Reshaping a nanobody's interface with a HicB-like antitoxin

The target is a bacterial protein containing a HicB-like antitoxin domain, with this sequence: MKTFGRIYRAIVEPDDPKGFVAILPAIPGLVAHGDSEETAVGLLRELLRNRLVQLEGAGQSLPEDNIQIVWDEEDEEAGAKLITVEV

The starting binder is a 119-residue nanobody: QVQLVESGGGLVQAGGSLRLSCTASGRTLDIYARAWFRQAPGKEREFLATVVLGLSIKYYMDSVKGRFTISRDKGKNTVYLQMDSLKPEDTAVYYCTAGSKSLRTGLYWGQGTQVTVSS

Structure prediction before any mutation:
């Protein structure tokens, strides 16, 4: 398994009508679904790893997660979690 | 099945401000995040900022941190990019995007709006 030694923040939230969805704010367009948080996060990690392999093979810079997080209490939704994913 | 319409672009003097808007229509309930990108002439498209709708978490790239603010109007499916202290280097076509749970990977893209900052 290829490793990059990089940490990205991910958001995991309940999916309607059931299950969970996981996304990477620093890499828009990657989304994974699972029957559990663990499954969704695991699939997201694999999508992320594959994207990084593709970028590296194309000689492109790997995206960084050096973004400032700003909370907005007005728009907070129940059930979502902010976690980290290491690849 | 998601359509995005940007507005608010135009010509502004250096040091000025501009507010871009982007309204989503169609199957908007599956949208998990909205983001802004820009592309200057002869350069690659640059990610700027995102707002994640579930937690209302916002992310900014260092190049625009402190000058640009992303926000949204939840009731109108509209996101905004407030751009302050504008520089000629900010001249670009600005695109809004949406990430949707119905897409496995990828983004919906708007048509873009031109922002020109004169010195």
């Amino acid at each position: 398994m290829k490793t990059f030694g990089r940490i990205y923040r991910a958001i995991v939230e309940p999916d309607d009508p059931k299950g969970f969805v996981a996304i990477l704010p620093a890499i828009p367009g990657l989304v994974a679904h699972g029957d559990s948080e663990e499954t969704a996060v695991g699939l997201l990690r694999e999508l992320l790893r594959n994207r990084l392999v593709q970028l590296e093979g194309a000689g492109q810079s790997l995206p960084e997660d050096n973004i400032q997080i700003v909370w907005d209490e007005e728009d907070e939704e129940a059930g979502a979690k902010l976690i980290t994913v290491e690849v | 099945q998601v359509q995005l319409v940007e507005s608010g672009g135009g010509l502004v003097q250096a040091g000025g401000s501009l507010r871009l808007s982007c309204t989503a229509s169609g199957r908007t309930l599956d949208i998990y995040a909205r983001a802004w990108f820009r592309q200057a002439p002869g350069k690659e498209r640059e990610f700027l900022a995102t707002v994640v709708l579930g937690l209302s978490i916002k992310y900014y790239m260092d190049s625009v941190k402190g000058r640009f603010t992303i926000s949204r109007d939840k009731g109108k499916n509209t996101v905004y990019l407030q751009m302050d202290s504008l520089k000629p280097e900010d001249t670009a076509v600005y695109y809004c995007t949406a990430g949707s749970k119905s897409l496995r990977t990828g983004l919906y893209w708007g048509q873009g709006t031109q922002v020109t900052v004169s010195s």

Numbering runs sequentially along each chain, without an antibody scheme. The target site combines hydrophobic strand residues (I11, I23, I67, I69), a loop running from P28 to V31, and acidic residues including D15, D72 and D75. The nanobody meets it with its three binding loops, CDR1, CDR2 and CDR3, and part of its framework.

Every structure here, and every gain, loss or tie, is computed rather than measured. Each mutant is built from and compared with the reference, the best design so far, which is initially the starting binder. Swaps carry forward only when a mutant beats it.

Basically, swapping Y to S at position 32 pushes predicted binding downward. In the reference, this CDR1 tyrosine rests against the target's I23 and V31. The mutant cannot be placed reliably on the target, but serine is probably too short and polar to cover that hydrophobic pair.

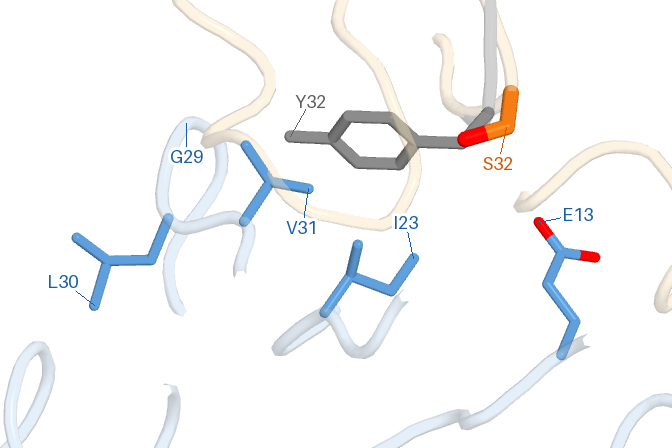
Y to S at position 32 is overlaid on the reference pose, with the old side chain gray, the new one orange, and target residues including I23 and V31 blue. Dashes in these pictures mark polar contacts in a single prediction; the discussion ignores those that don't recur across predictions.

With I to D at position 57, the mutant's predicted affinity sinks below the reference. The CDR2 isoleucine sits against the target's I11 and W71. No dependable pose emerges for aspartate, which would likely pay a price for shedding water beside those nonpolar side chains.

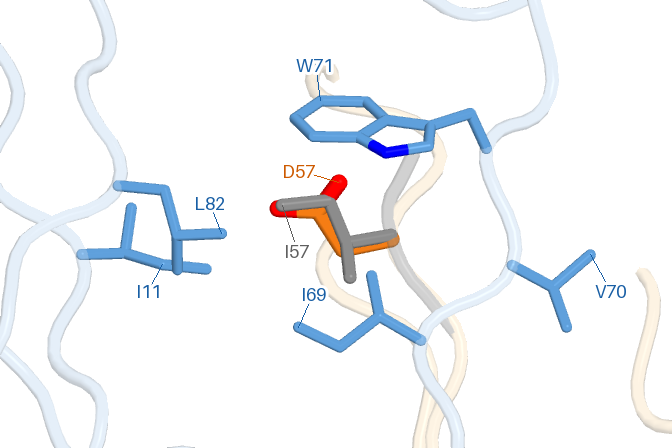
I to D at position 57 is overlaid on the reference pose near target I11 and W71.

Due to a swap of Y to R at position 32, the modelled interaction is undermined. Arginine has the reach that serine lacks, but it brings a charge toward the target's I23 and V31. Its actual contacts are uncertain, though length alone appears insufficient here.

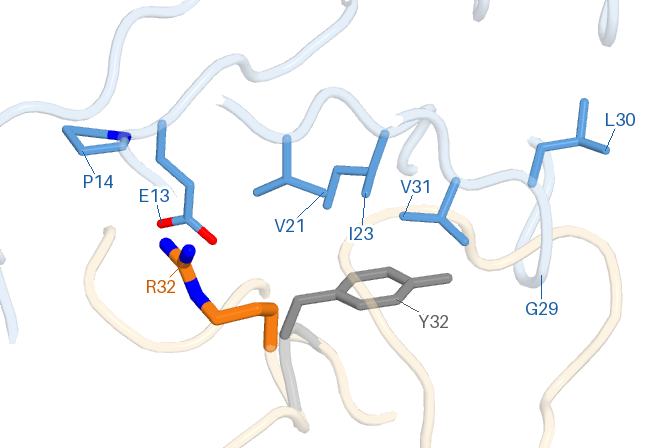
Y to R at position 32 is laid onto the reference pose beside target E13, I23 and V31.

For Y to M at position 32, the prediction amounts to a setback. Methionine is hydrophobic, like the target's I23 and V31, yet it yields no trustworthy complex. A flexible chain may be a poor substitute for tyrosine's broad, rigid ring.

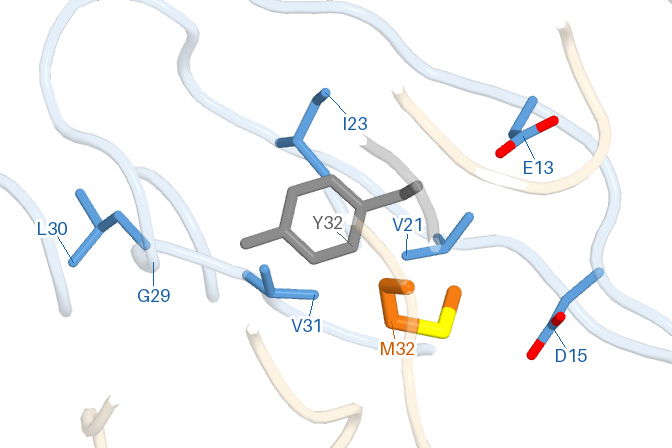
Y to M at position 32 appears with target V21, I23 and V31.

Pairing G to A at position 54 with S to R at position 56 raises a flag for predicted affinity loss. The binder's G54 only grazes the target, while its S56 hydrogen-bonds to the backbone of target D72 and D75. Arginine might seem suited to those acids, but its bulk could disturb such a close approach. The mutant's pose is unresolved, and either swap could be responsible.

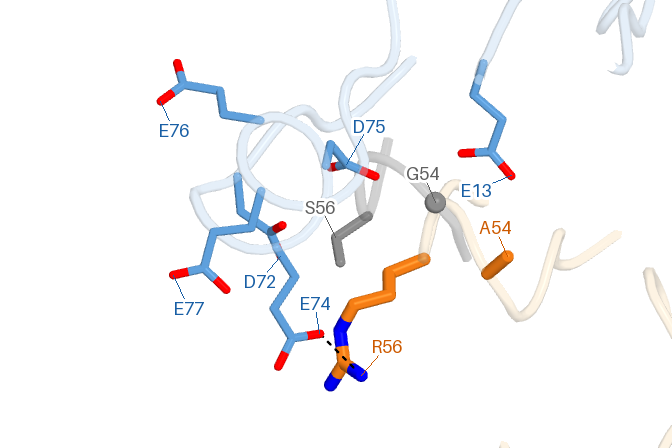
G to A at position 54 and S to R at position 56 appear with target E13, D72 and D75.

After V to F at position 52 and Y to D at position 59, computed binding is worse than the reference's. The original valine touches target I11 and I23, and the tyrosine lies against target P25, I67 and I69. With no reliable pose to inspect, crowding by phenylalanine and a poorly accommodated charge are both plausible causes.

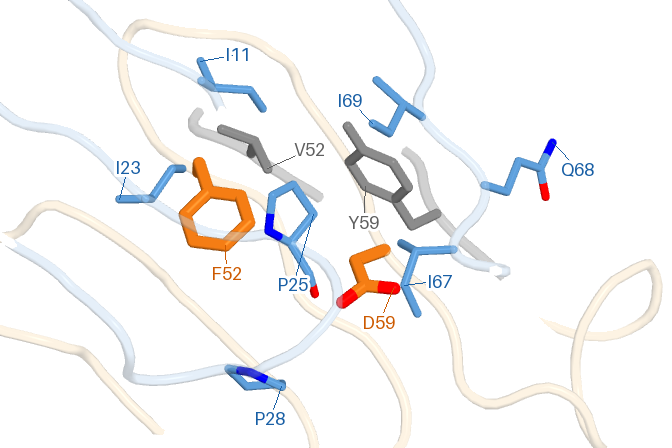
V to F at position 52 and Y to D at position 59 are shown with target I11, I23, I67 and I69.

In essence, V to Q at position 52 with Y to R at position 59 drives expected binding down. Both swaps bring polar groups to the same hydrophobic stretch of the target. That mismatch may explain the loss, although the new contacts cannot be established.

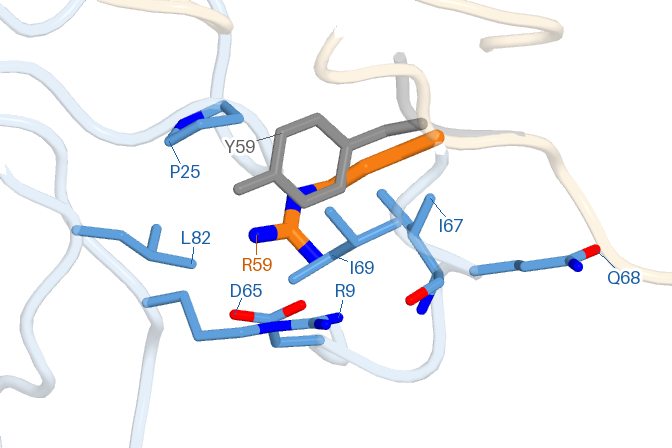
Y to R at position 59 is overlaid on the reference pose near target P25, I67 and I69.

The mutant with L to I at position 53 and G to D at position 106 falls below the reference in predicted affinity. The leucine only brushes target D75, whereas the CDR3 glycine makes a backbone hydrogen bond with target G29. Adding a side chain could hinder that pairing, but the pose is uncertain and neither swap is tested alone.

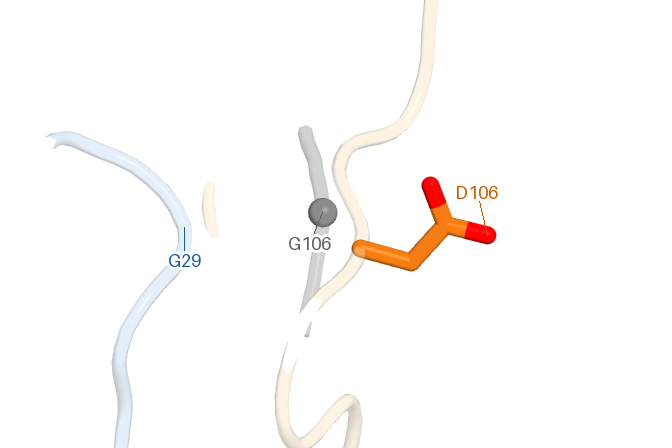
G to D at position 106 is shown beside target G29.

Swapping R to I at position 104 leaves the modelled strength of the interaction about the same. The CDR3 arginine hardly reaches target G29 and V31. Isoleucine rests against target L47, and its backbone hydrogen-bonds with that of target V31. These added contacts bring no clear benefit, so the reference keeps arginine.

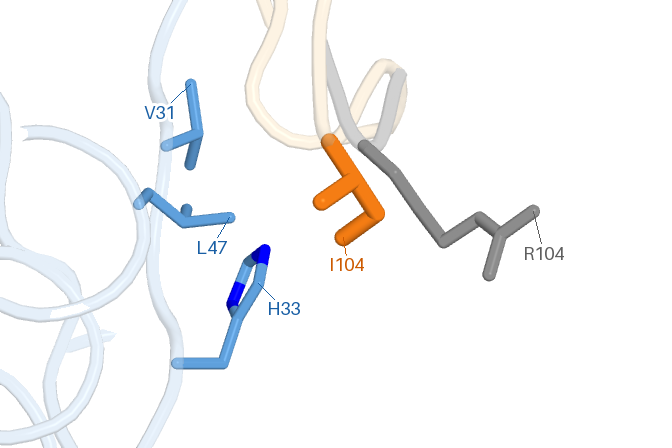
R to I at position 104 appears with target V31, H33 and L47.

The computed verdict on L to E at position 55 is a setback. This CDR2 leucine nestles among the target's I11, W71 and A80. The mutant has no settled pose, but glutamate probably suits neither those nonpolar neighbors nor the target's acidic residues nearby.

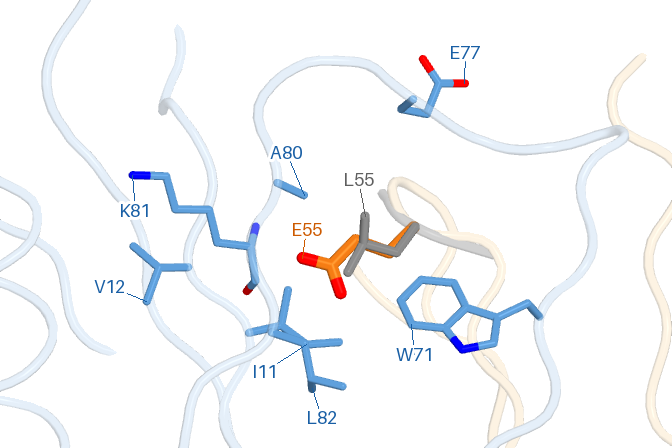
L to E at position 55 is laid onto the reference pose near target I11, W71, E77 and A80.

On its own, Y to R at position 59 is flagged as a predicted affinity loss. This swap therefore hurts even with the binder's V52 intact. No convincing complex results, and the likely problem is a charged group where the ring met target P25, I67 and I69.

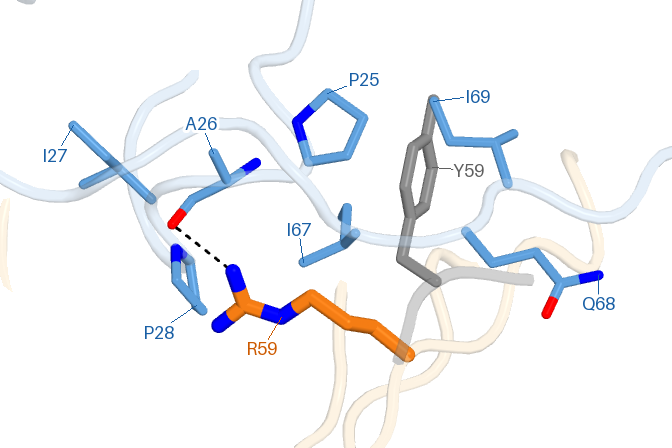
Y to R at position 59 is shown among target P25, I67 and I69.

Binding after S to Y at position 56 and K to N at position 101 is expected to be weaker than the reference's. The CDR3 lysine forms a salt bridge with target D15 and lies along target V21 and H33. Asparagine is shorter and uncharged, while tyrosine could crowd the serine's spot beside target D72 and D75. Either might account for the loss, as the new arrangement is unclear.

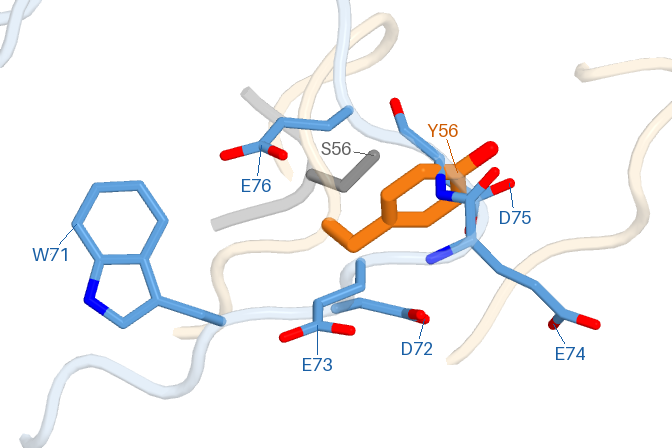
S to Y at position 56 is overlaid on the reference pose beside target W71, D72 and D75.

Put simply, R to H at position 104 with L to I at position 107 moves predicted binding downward. The arginine makes little contact, but the leucine fits against target P28 and G29. Isoleucine branches closer to the backbone and may fit that loop less well. Without a credible pose, histidine remains a suspect too.

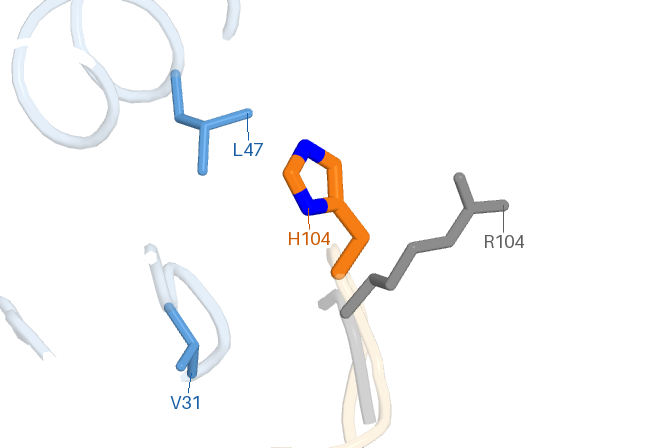
R to H at position 104 appears with target V31 and L47.

With G to S at position 54 and G to Y at position 106, computed affinity drops below the reference. The mutant's geometry is uncertain, but this is another losing pair that replaces the binder's G106. The backbone bond to target G29 may favor glycine's small size and flexibility, although the serine could also contribute.

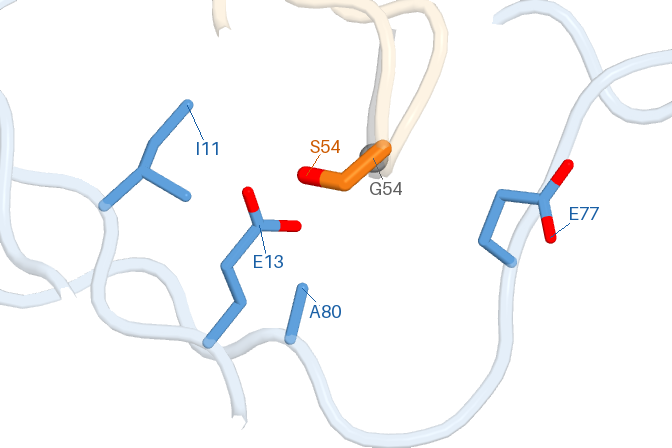
G to S at position 54 is laid onto the reference pose near target E13 and E77.

Swapping Y to L at position 32 weakens the predicted interaction. Leucine gives no reliable placement against target I23 and V31. Small, charged and hydrophobic replacements have all lost here, which suggests that tyrosine's shape, or perhaps its hydroxyl, matters.

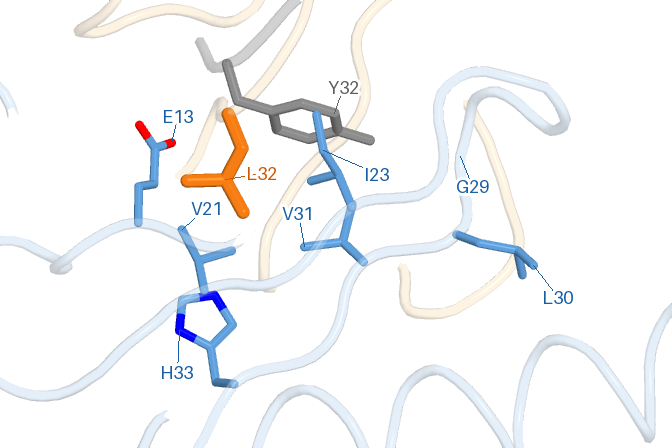
Y to L at position 32 is shown with target V21, I23 and V31.

For K to H at position 101, the computed result is a step back. Histidine is shorter than lysine and mostly uncharged at neutral pH, so it would struggle to keep the salt bridge to target D15. The pose is too uncertain to confirm this, but the idea also fits the loss in the pair containing asparagine here.

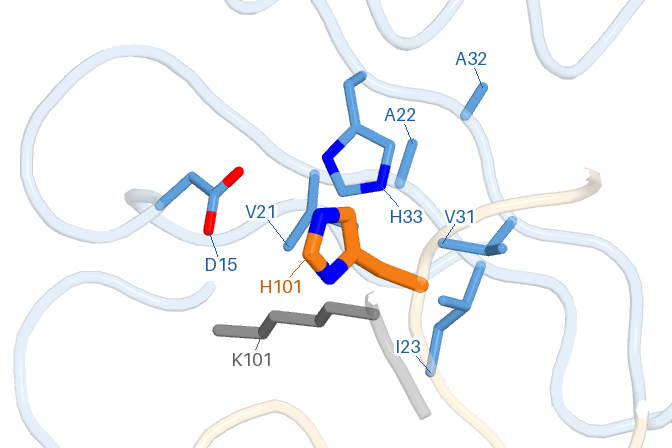
K to H at position 101 is overlaid on the reference pose near target D15, V21 and H33.

Together, G to N at position 54 and S to D at position 56 register as little change in predicted affinity. The pose shifts, and the asparagine hydrogen-bonds to the backbone of target P14. The aspartate gives up serine's bonds and only skims target D75, while the binder's L55 trades target I11 for A78. Gains and losses may cancel, and neither swap is kept.

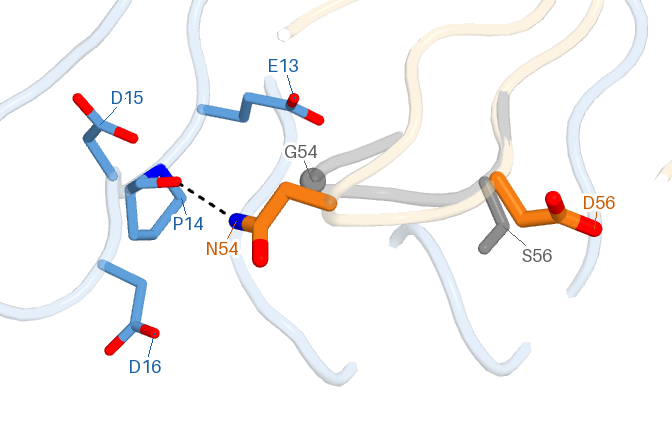
G to N at position 54 and S to D at position 56 appear with target E13, P14 and D15, with the old binder laid onto the new pose.

After R to P at position 104, predicted binding is better than the reference's. Where arginine made only glancing contact, proline forms a backbone hydrogen bond with target V31. The backbone of the binder's T105 also gains a bond to target R51, and its framework F47 picks up target A26.

Isoleucine bonded to target V31 without a gain, so that bond alone seems insufficient. Proline's ring restricts the backbone and may hold CDR3 in a shape suited to the target loop. This mutant becomes the reference.

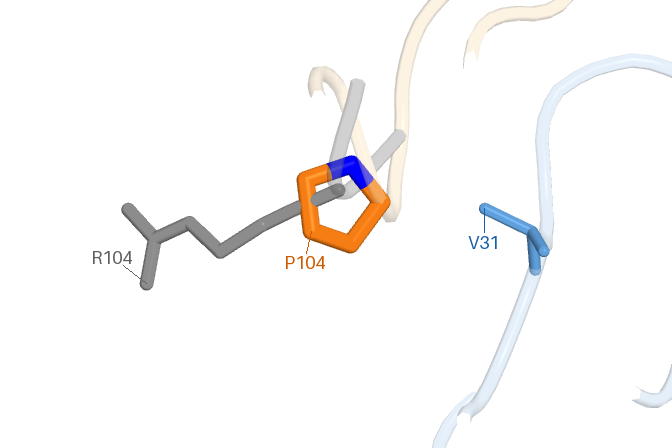
R to P at position 104 is shown beside target V31.

Basically, adding Y to A at position 59 and S to E at position 102 pushes predicted binding far upward, making this mutant the reference. Alanine keeps the tyrosine's contacts with target I67 and I69 but lets go of P25. Position 102 has no steady target contact before or after. Elsewhere, the binder's L55 and I57 settle against target D75, and the backbone of its S56 gains a hydrogen bond to that residue. Its V52 and L55 lose target I11, and its S56 no longer rests on target D72.

A small nonpolar residue at position 59 may let CDR2 reseat without the charge that aspartate or arginine brought. However, glutamate could act indirectly on CDR3, so the credit belongs to the pair.

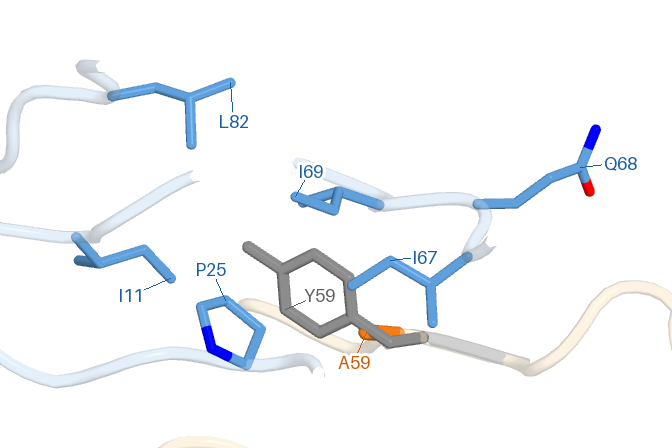
Y to A at position 59 appears with target P25, I67 and I69.

The best design overall carries Y to A at position 59, S to E at position 102 and R to P at position 104. It has a confidently modelled interface and is predicted to bind far better than the starting nanobody.

Its sequence is: QVQLVESGGGLVQAGGSLRLSCTASGRTLDIYARAWFRQAPGKEREFLATVVLGLSIKAYMDSVKGRFTISRDKGKNTVYLQMDSLKPEDTAVYYCTAGSKELPTGLYWGQGTQVTVSS

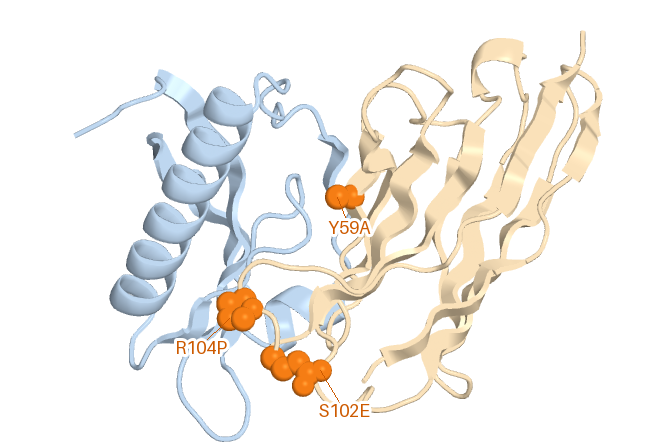
The whole final complex shows the target in pale blue and the binder in pale orange, with side chains that differ from the start as orange spheres.

Against this target, the predictions favor hydrophobic contact supported by backbone pairing. The binder's Y32 covers target I23 and V31, its I57 meets target I11 and W71, and its L55 reaches target A80. Its F37, F47 and L107 gather around target P28, though none is tested alone. Backbone hydrogen bonds join binder K58 and Y60 to target V70 and Q68, and binder P104 and G106 to target V31 and G29.

The favored binder side chains are tyrosine at 32, nonpolar residues at 55 and 57, lysine at 101 to pair with target D15, and proline at 104. Alanine at 59 is favored together with glutamate at 102. The predictions argue against acids at 55 or 57, arginine at 59, and replacing the binder's Y32 or K101. More tentatively, since the evidence comes from paired swaps, they favor keeping its V52, G106 and L107, and avoiding aspartate at 59 or a bulky side chain at 56.